User: What is the target, and where does the binder sit on it?

Advisor: It is bacterial uL29, a protein of the large ribosomal subunit. The site is a helical surface where the target's arginines and glutamates lie among nonpolar side chains.

User: Here are the sequences.

Target: MKAKEWRDLDLAEVETKVEQLRSELFTARIRKDTGQLENTAKLRTLRRDIARAETILREQRVSRSERQGAGE

Starting nanobody: QVQLVESGGGLVQAGGSLRLSCVVSGSISSIFELGWYRQAPGKQRELVAAISERGLTMYVDSVKGRFTISKDNAKKTVYLQMNSLKPEDTADYFCNLELLLEPEYDVWGQGTQVTVSS

Structure prediction before any mutation:
């Protein structure tokens, strides 16, 4: 998912998707370590998507905090 | 820098129990996961159990129902409760911390030996 697509989601939607991706990465990493992961490129894709989403979350949290002045 | 210190290994009879501890020191500012690995003589190191930052757990089939991974965030400690131990569980046990987004910067402890006699 491209950075633009992430930025079109609201904060709650991004947080939900990030949690789903984090769970997928945890499971995929375990399957790799046990020899059960068929597509090892999936790990790189998940990590890249999570990293992009975490950047967007950080941007949105900073913007929200500046508007409210309370670090929410 | 993050450091991991394992303890709790030892010699135990088959059918016995041990609890391994891994104390995490230092600051962690990214998404991480903790795990226990083991390495028997002449074998490759293998995953035993893992726990995510949010508490999701996974086990390899050979230890399911016998081993339990848990953590105490206040003590910055991860545990491996090992019950119904078998001689094939004999190995060096290593605590591992992996940053999920940067797996090349993972951290390992020094290991603690578990020996299960028949």

How should I read the results?

Advisor: All structures and outcomes here are predicted, and none is measured. Numbering runs sequentially along each chain, without an antibody scheme. Each design mutates the nanobody and is compared with the best design so far.

User: Met58 in CDR2 rests against the target's Phe26 and Ile30. What does Met58Asn do?

Advisor: It ranks far better and is kept. Asn58 touches only the target's Phe26, and the binder's Leu56 gains contact with target Arg22. The shorter side chain may let CDR2 settle differently.

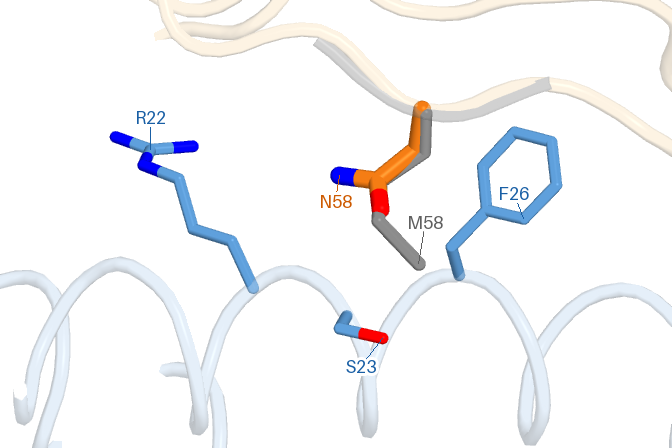
Met58Asn near target Arg22, Ser23 and Phe26, with the old side chain gray, the new one orange and target residues blue. Throughout, dashed lines are the polar contacts of just the one model drawn; the text follows the consensus of the predictions, so the two can differ.

User: What about Ile31Tyr/Tyr59Leu/Leu100Lys/Pro103Tyr? In that order, the old residues touch the target at Ala51 and Glu54, Phe26 (faintly), Ile50, and Arg47.

Advisor: That ranks far worse, with no reliable binding arrangement predicted. No single mutation can be blamed.

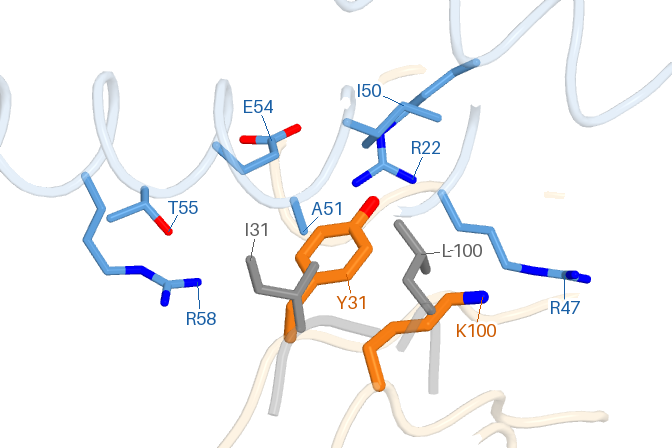
Ile31Tyr and Leu100Lys near target Arg47, Ile50, Ala51 and Glu54.

User: Arg54 in CDR2 forms a salt bridge with target Glu54, close to target Arg61. And Arg54Lys?

Advisor: Lysine ranks worse. It keeps the bridge and the nearby positive neighbour, so the contacts don't explain the drop.

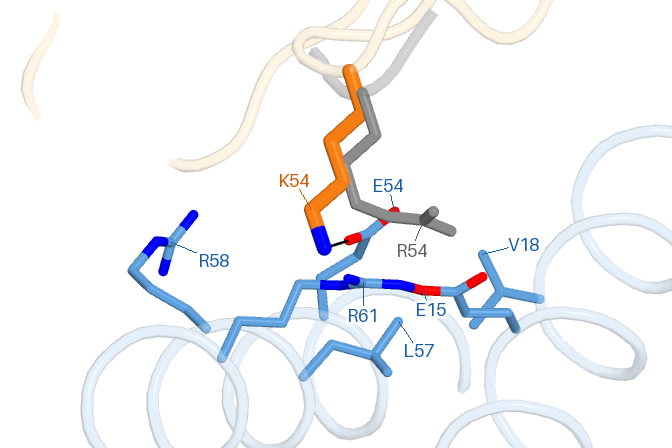
Arg54Lys near target Glu54 and Arg61.

User: Glu33 in CDR1 pairs with the target's Arg22 and Arg29. How does Glu33Ser fare?

Advisor: It ranks far worse, and the complex cannot be modelled with confidence. Serine is short and neutral, so the likely cause is losing a carboxylate that anchors both arginines.

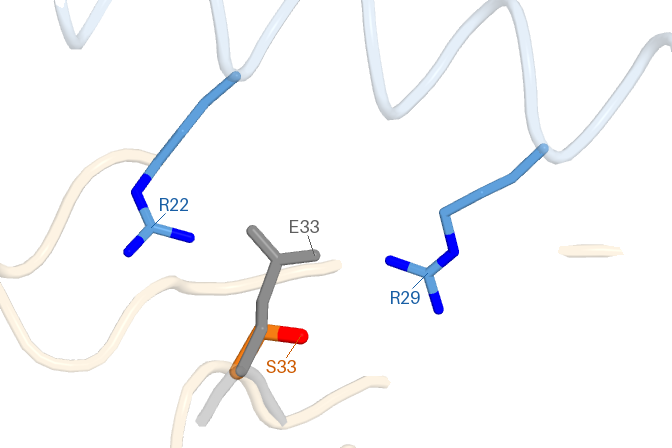
Glu33Ser with target Arg22 and Arg29.

User: Ser52 in CDR2 lies against target Arg22. What happens with Ser52Gly?

Advisor: The ranking is about the same, so serine stays. Glycine only grazes that arginine, suggesting the serine side chain contributes little.

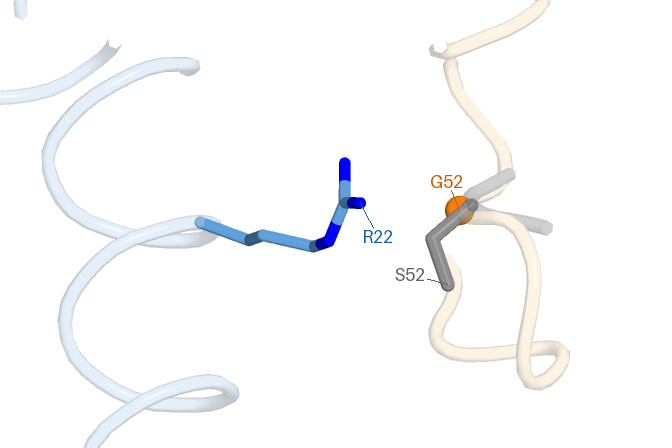
Ser52Gly beside target Arg22.

User: Leu56, in the same loop, contacts the target's Glu19 and Arg22. And Leu56Ile?

Advisor: This ranks better and is carried forward. Ile56 keeps both contacts and adds target Val18, while the binder's Leu100 reaches target Arg47. Branching nearer the backbone may fit this helix surface more closely.

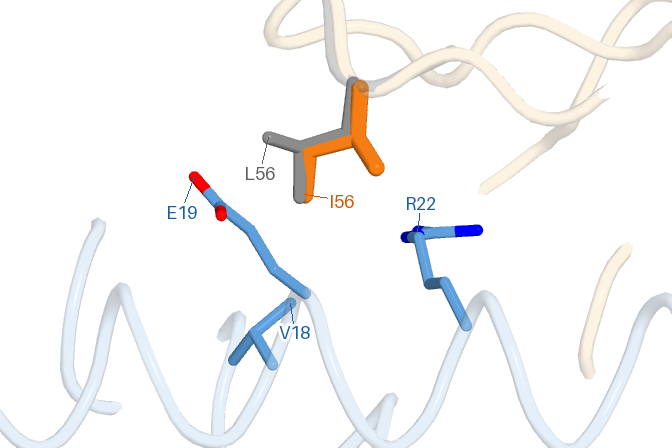
Leu56Ile with target Val18, Glu19 and Arg22.

User: What does Ser52Asn do at the serine touching target Arg22?

Advisor: The design ranks far worse. Asparagine still meets that arginine, so the contacts give no clear cause. Since glycine is tolerated, space may be tight.

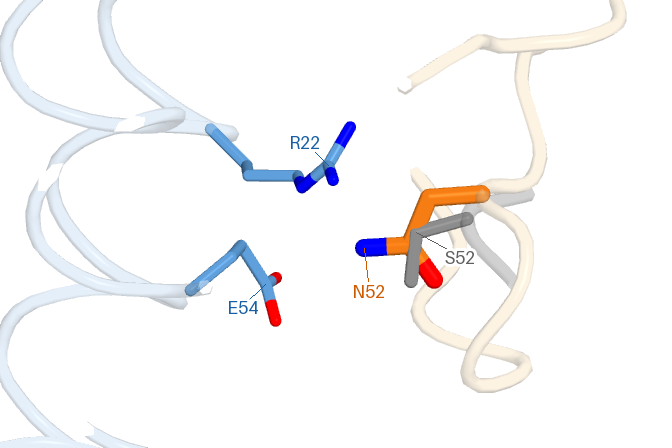
Ser52Asn near target Arg22 and Glu54.

User: Leu101 in CDR3 touches target Ala51. How about Leu101Glu?

Advisor: It ranks about level and is not kept. Glutamate touches the same alanine, so the position apparently needs no hydrophobic side chain.

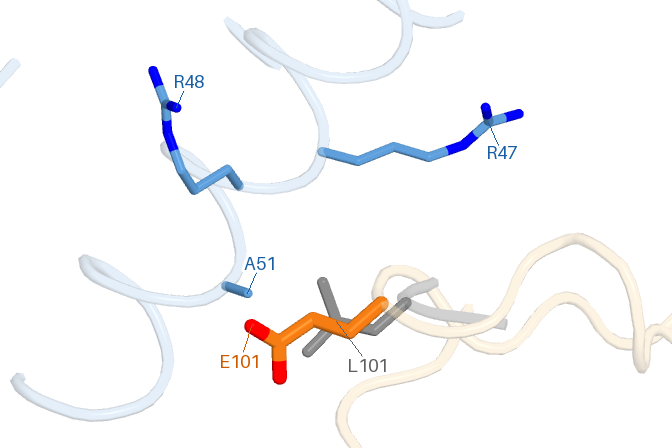
Leu101Glu near target Arg47, Arg48 and Ala51.

User: And Ser30Asp/Leu101His/Glu102Asp/Asp106Ser? Of these CDR1 and CDR3 residues, only Leu101 has a steady contact, with target Ala51.

Advisor: Together they rank better, and all four join Asn58 and Ile56. Asp30 forms a salt bridge with target Arg58, His101 brushes target Thr55, Asp102 brushes target Arg47, and Ser106 makes no lasting contact. The binder's Phe32 now lies against the target's Leu25, Arg47 and Ile50 and makes a backbone hydrogen bond to its Arg22, though binder Tyr37 loses a hydrogen bond to target Arg29. The new bridge and packing may help, but no mutation can be credited alone.

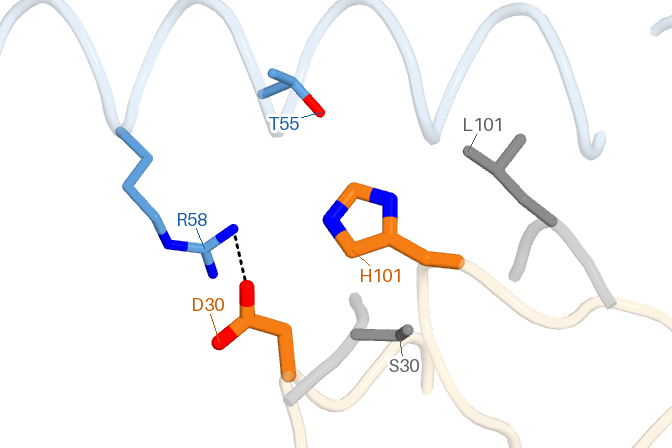
Leu101His and Ser30Asp with target Thr55 and Arg58.

User: The binder's Asn58 sits on target Phe26. What about Asn58Gln?

Advisor: One extra methylene makes it rank far worse. Gln58 touches the target's Arg22, Ser23 and Phe26, but the binder loses Asp30's salt bridge and Phe32's hydrogen bond. Like methionine, glutamine may be too long for the nanobody to seat well.

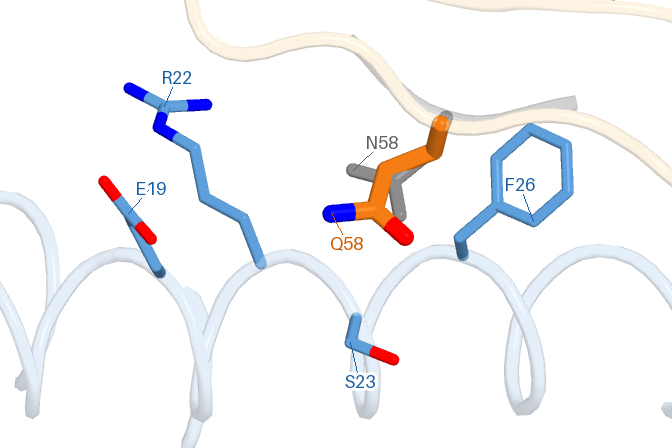
Asn58Gln near target Arg22, Ser23 and Phe26.

User: Phe32 in CDR1 covers the target's Leu25, Arg47 and Ile50 and bonds to its Arg22 through the backbone. And Phe32Gly?

Advisor: That ranks worse. The backbone bond survives, but the ring's packing disappears, as do the salt bridges from binder Asp30 and Glu53 to target Arg58. The ring probably fills a nonpolar patch and steadies the loop.

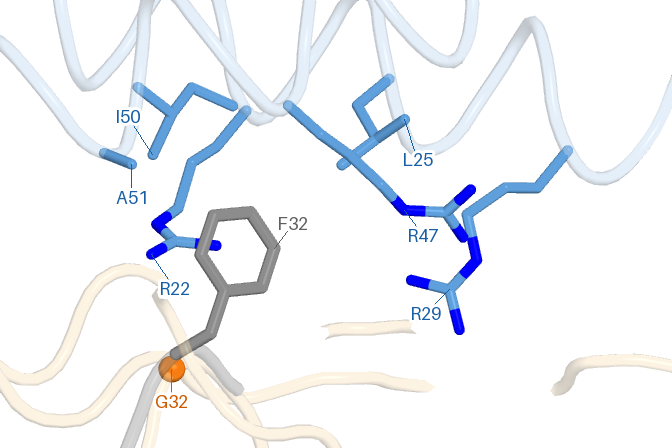
Phe32Gly near target Arg22, Leu25, Arg47 and Ile50.

User: Leu99 in CDR3 makes a backbone hydrogen bond to target Arg47. What does Leu99Asp do?

Advisor: Aspartate ranks worse. It has no stable target contact, and the binder's Phe32 loses its packing. Leucine may help hold both loops in shape.

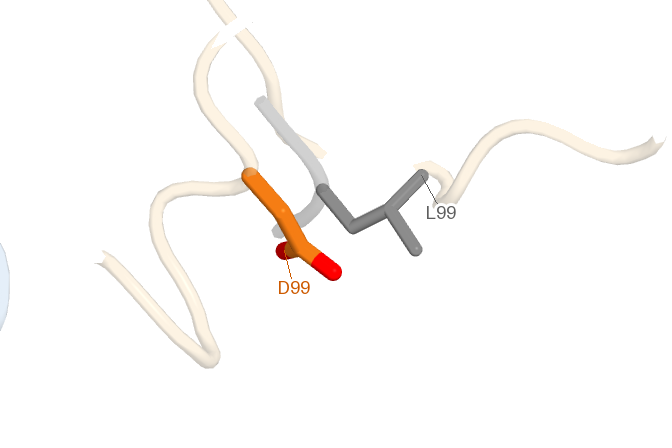
Leu99Asp, with no target residue near enough to draw.

User: How does Ser52Asp fare, where serine contacts target Arg22?

Advisor: It ranks far worse. Asp52 gains a salt bridge with that arginine but sits near the target's negative Glu54, and the bridges to target Arg58 are lost. Repulsion may contribute, though neutral asparagine also does badly, which points to size.

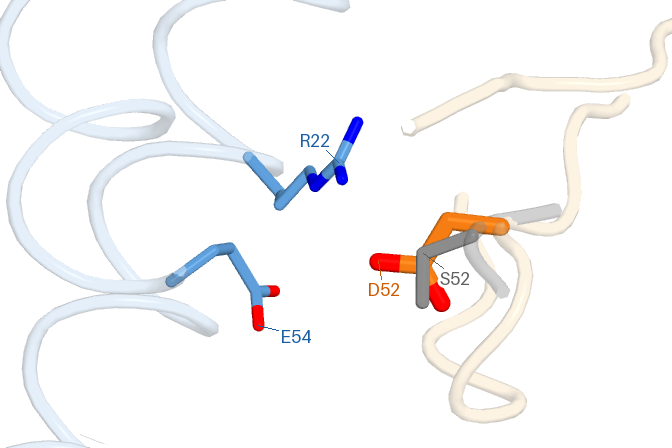
Ser52Asp with target Arg22 and Glu54.

User: The binder's Tyr59 only skims target Phe26. And Tyr59Trp?

Advisor: The result ranks far worse. Tryptophan also just skims it, while binder Phe32 loses its packing. The larger ring may act indirectly, by disturbing the nanobody's shape.

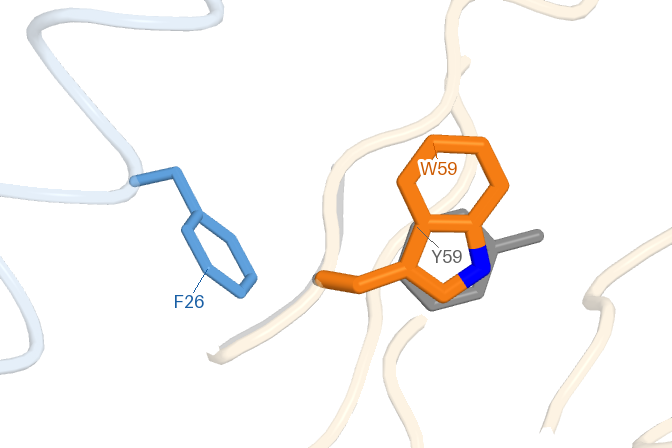
Tyr59Trp beside target Phe26.

User: Pro103 in CDR3 leans on target Arg47. What about Pro103Val?

Advisor: Valine ranks worse. It keeps that contact, but the binder's Asp30 bridge and Phe32 hydrogen bond disappear. Proline's rigidity may help position the loop.

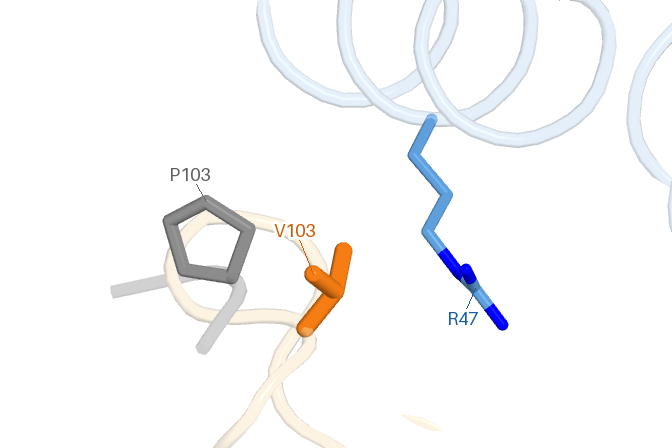
Pro103Val beside target Arg47.

User: What does Tyr59Phe do to the light contact with target Phe26?

Advisor: The ranking hardly moves, and tyrosine stays. The light contact persists, although binder Glu53 loses its bridge to target Arg58. The hydroxyl seems dispensable.

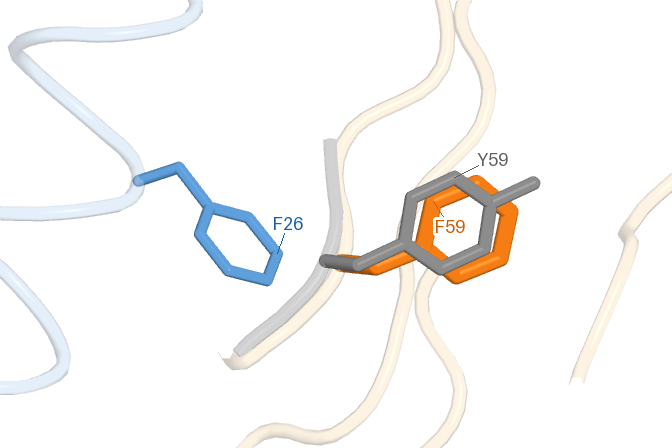
Tyr59Phe beside target Phe26.

User: And Phe32Trp/Ser52Leu/Arg54Tyr/Leu100Ser? Phe32 covers the target's Leu25, Arg47 and Ile50, Ser52 touches its Arg22, Arg54 pairs with its Glu54, and Leu100 meets its Arg47, Ala51 and Glu54.

Advisor: This set ranks far worse and yields no dependable model of the complex. Crowding at binder position 52 and removing a salt bridge are plausible causes, but they cannot be separated from the other changes.

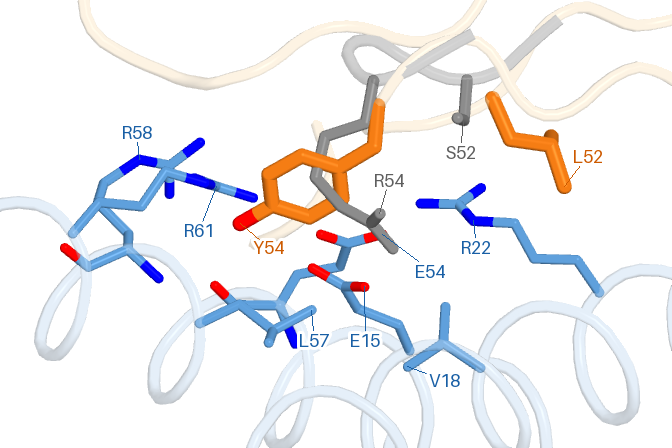
Arg54Tyr and Ser52Leu near target Arg22, Glu54 and Arg61.

User: How about Asp30Tyr/Ser52Glu/Arg54Asn/His101Lys? The old residues respectively meet the target's Arg58, Arg22, Glu54 and, faintly, Thr55.

Advisor: They rank far worse, leaving the placement uncertain. Two salt-bridging side chains go and binder position 52 grows, any of which could contribute.

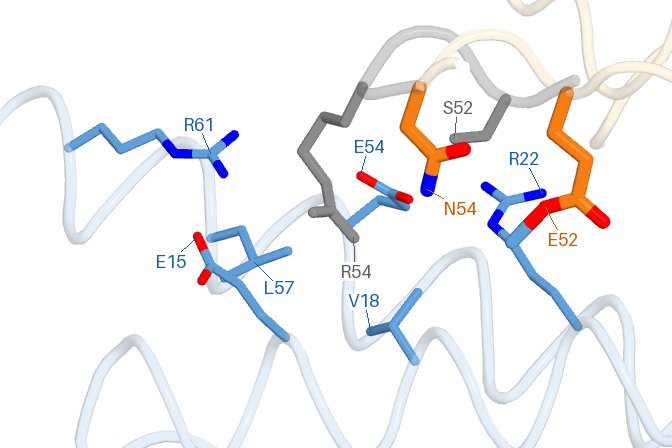
Arg54Asn and Ser52Glu near target Arg22, Glu54 and Arg61.

User: Ile28 in CDR1 has no steady target contact. And Ile28Val?

Advisor: It ranks about the same and is not adopted. Valine also stays clear of the target, which probably explains the tolerance, though binder Glu53 loses its bridge to target Arg58.

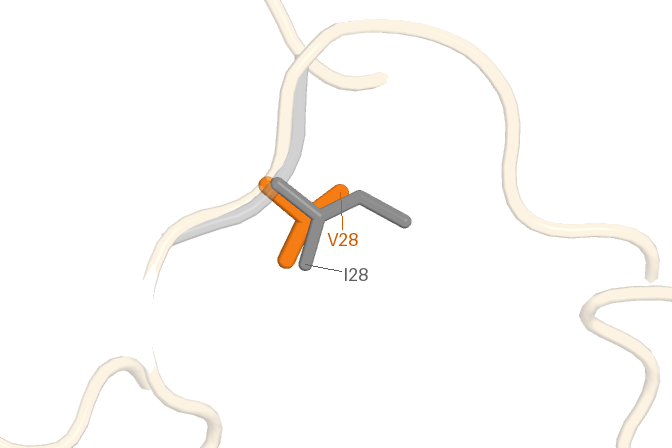
Ile28Val, with no target residue near enough to draw.

User: Which design is best overall?

Advisor: The one carrying Ser30Asp/Leu56Ile/Met58Asn/Leu101His/Glu102Asp/Asp106Ser. It ranks far better than the start, with a moderately confident predicted interface.

Final nanobody: QVQLVESGGGLVQAGGSLRLSCVVSGSISDIFELGWYRQAPGKQRELVAAISERGITNYVDSVKGRFTISKDNAKKTVYLQMNSLKPEDTADYFCNLELLHDPEYSVWGQGTQVTVSS

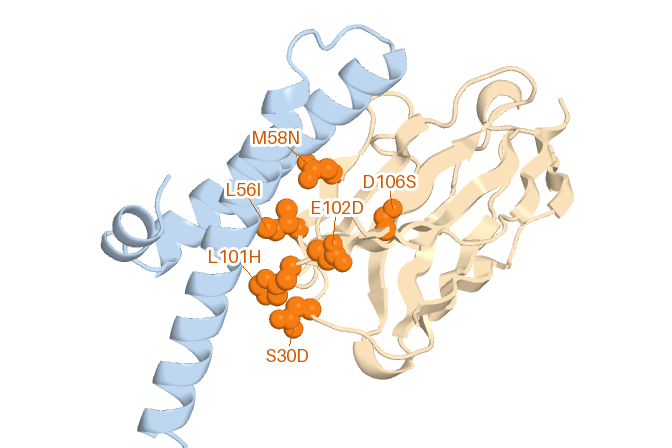
The final complex, with the target pale blue, the binder pale orange and side chains that differ from the start as orange spheres.

User: What does this target want from a binder?

Advisor: The predictions favor acidic side chains facing its arginines, above all binder Glu33 at target Arg22 and Arg29. In the final model, binder Glu98 also pairs with target Arg29 and Arg47, and binder Asp30 and Glu53 with target Arg58, though their individual value is not isolated. Opposite target Glu54, arginine is preferred to lysine at binder position 54.

For packing, they favor the binder's Phe32 over target Leu25 and Ile50, its Ile56 along the helix bearing target Arg22, and its short Asn58 on target Phe26. In CDR3, Leu99 and Pro103 are worth keeping near target Arg47, while position 101 is more permissive.

On the binder, they disfavor anything larger than serine at 52, longer side chains at 58, tryptophan at 59 and aspartate at 99. An added contact or salt bridge can still accompany weaker predicted binding when others are lost across the interface.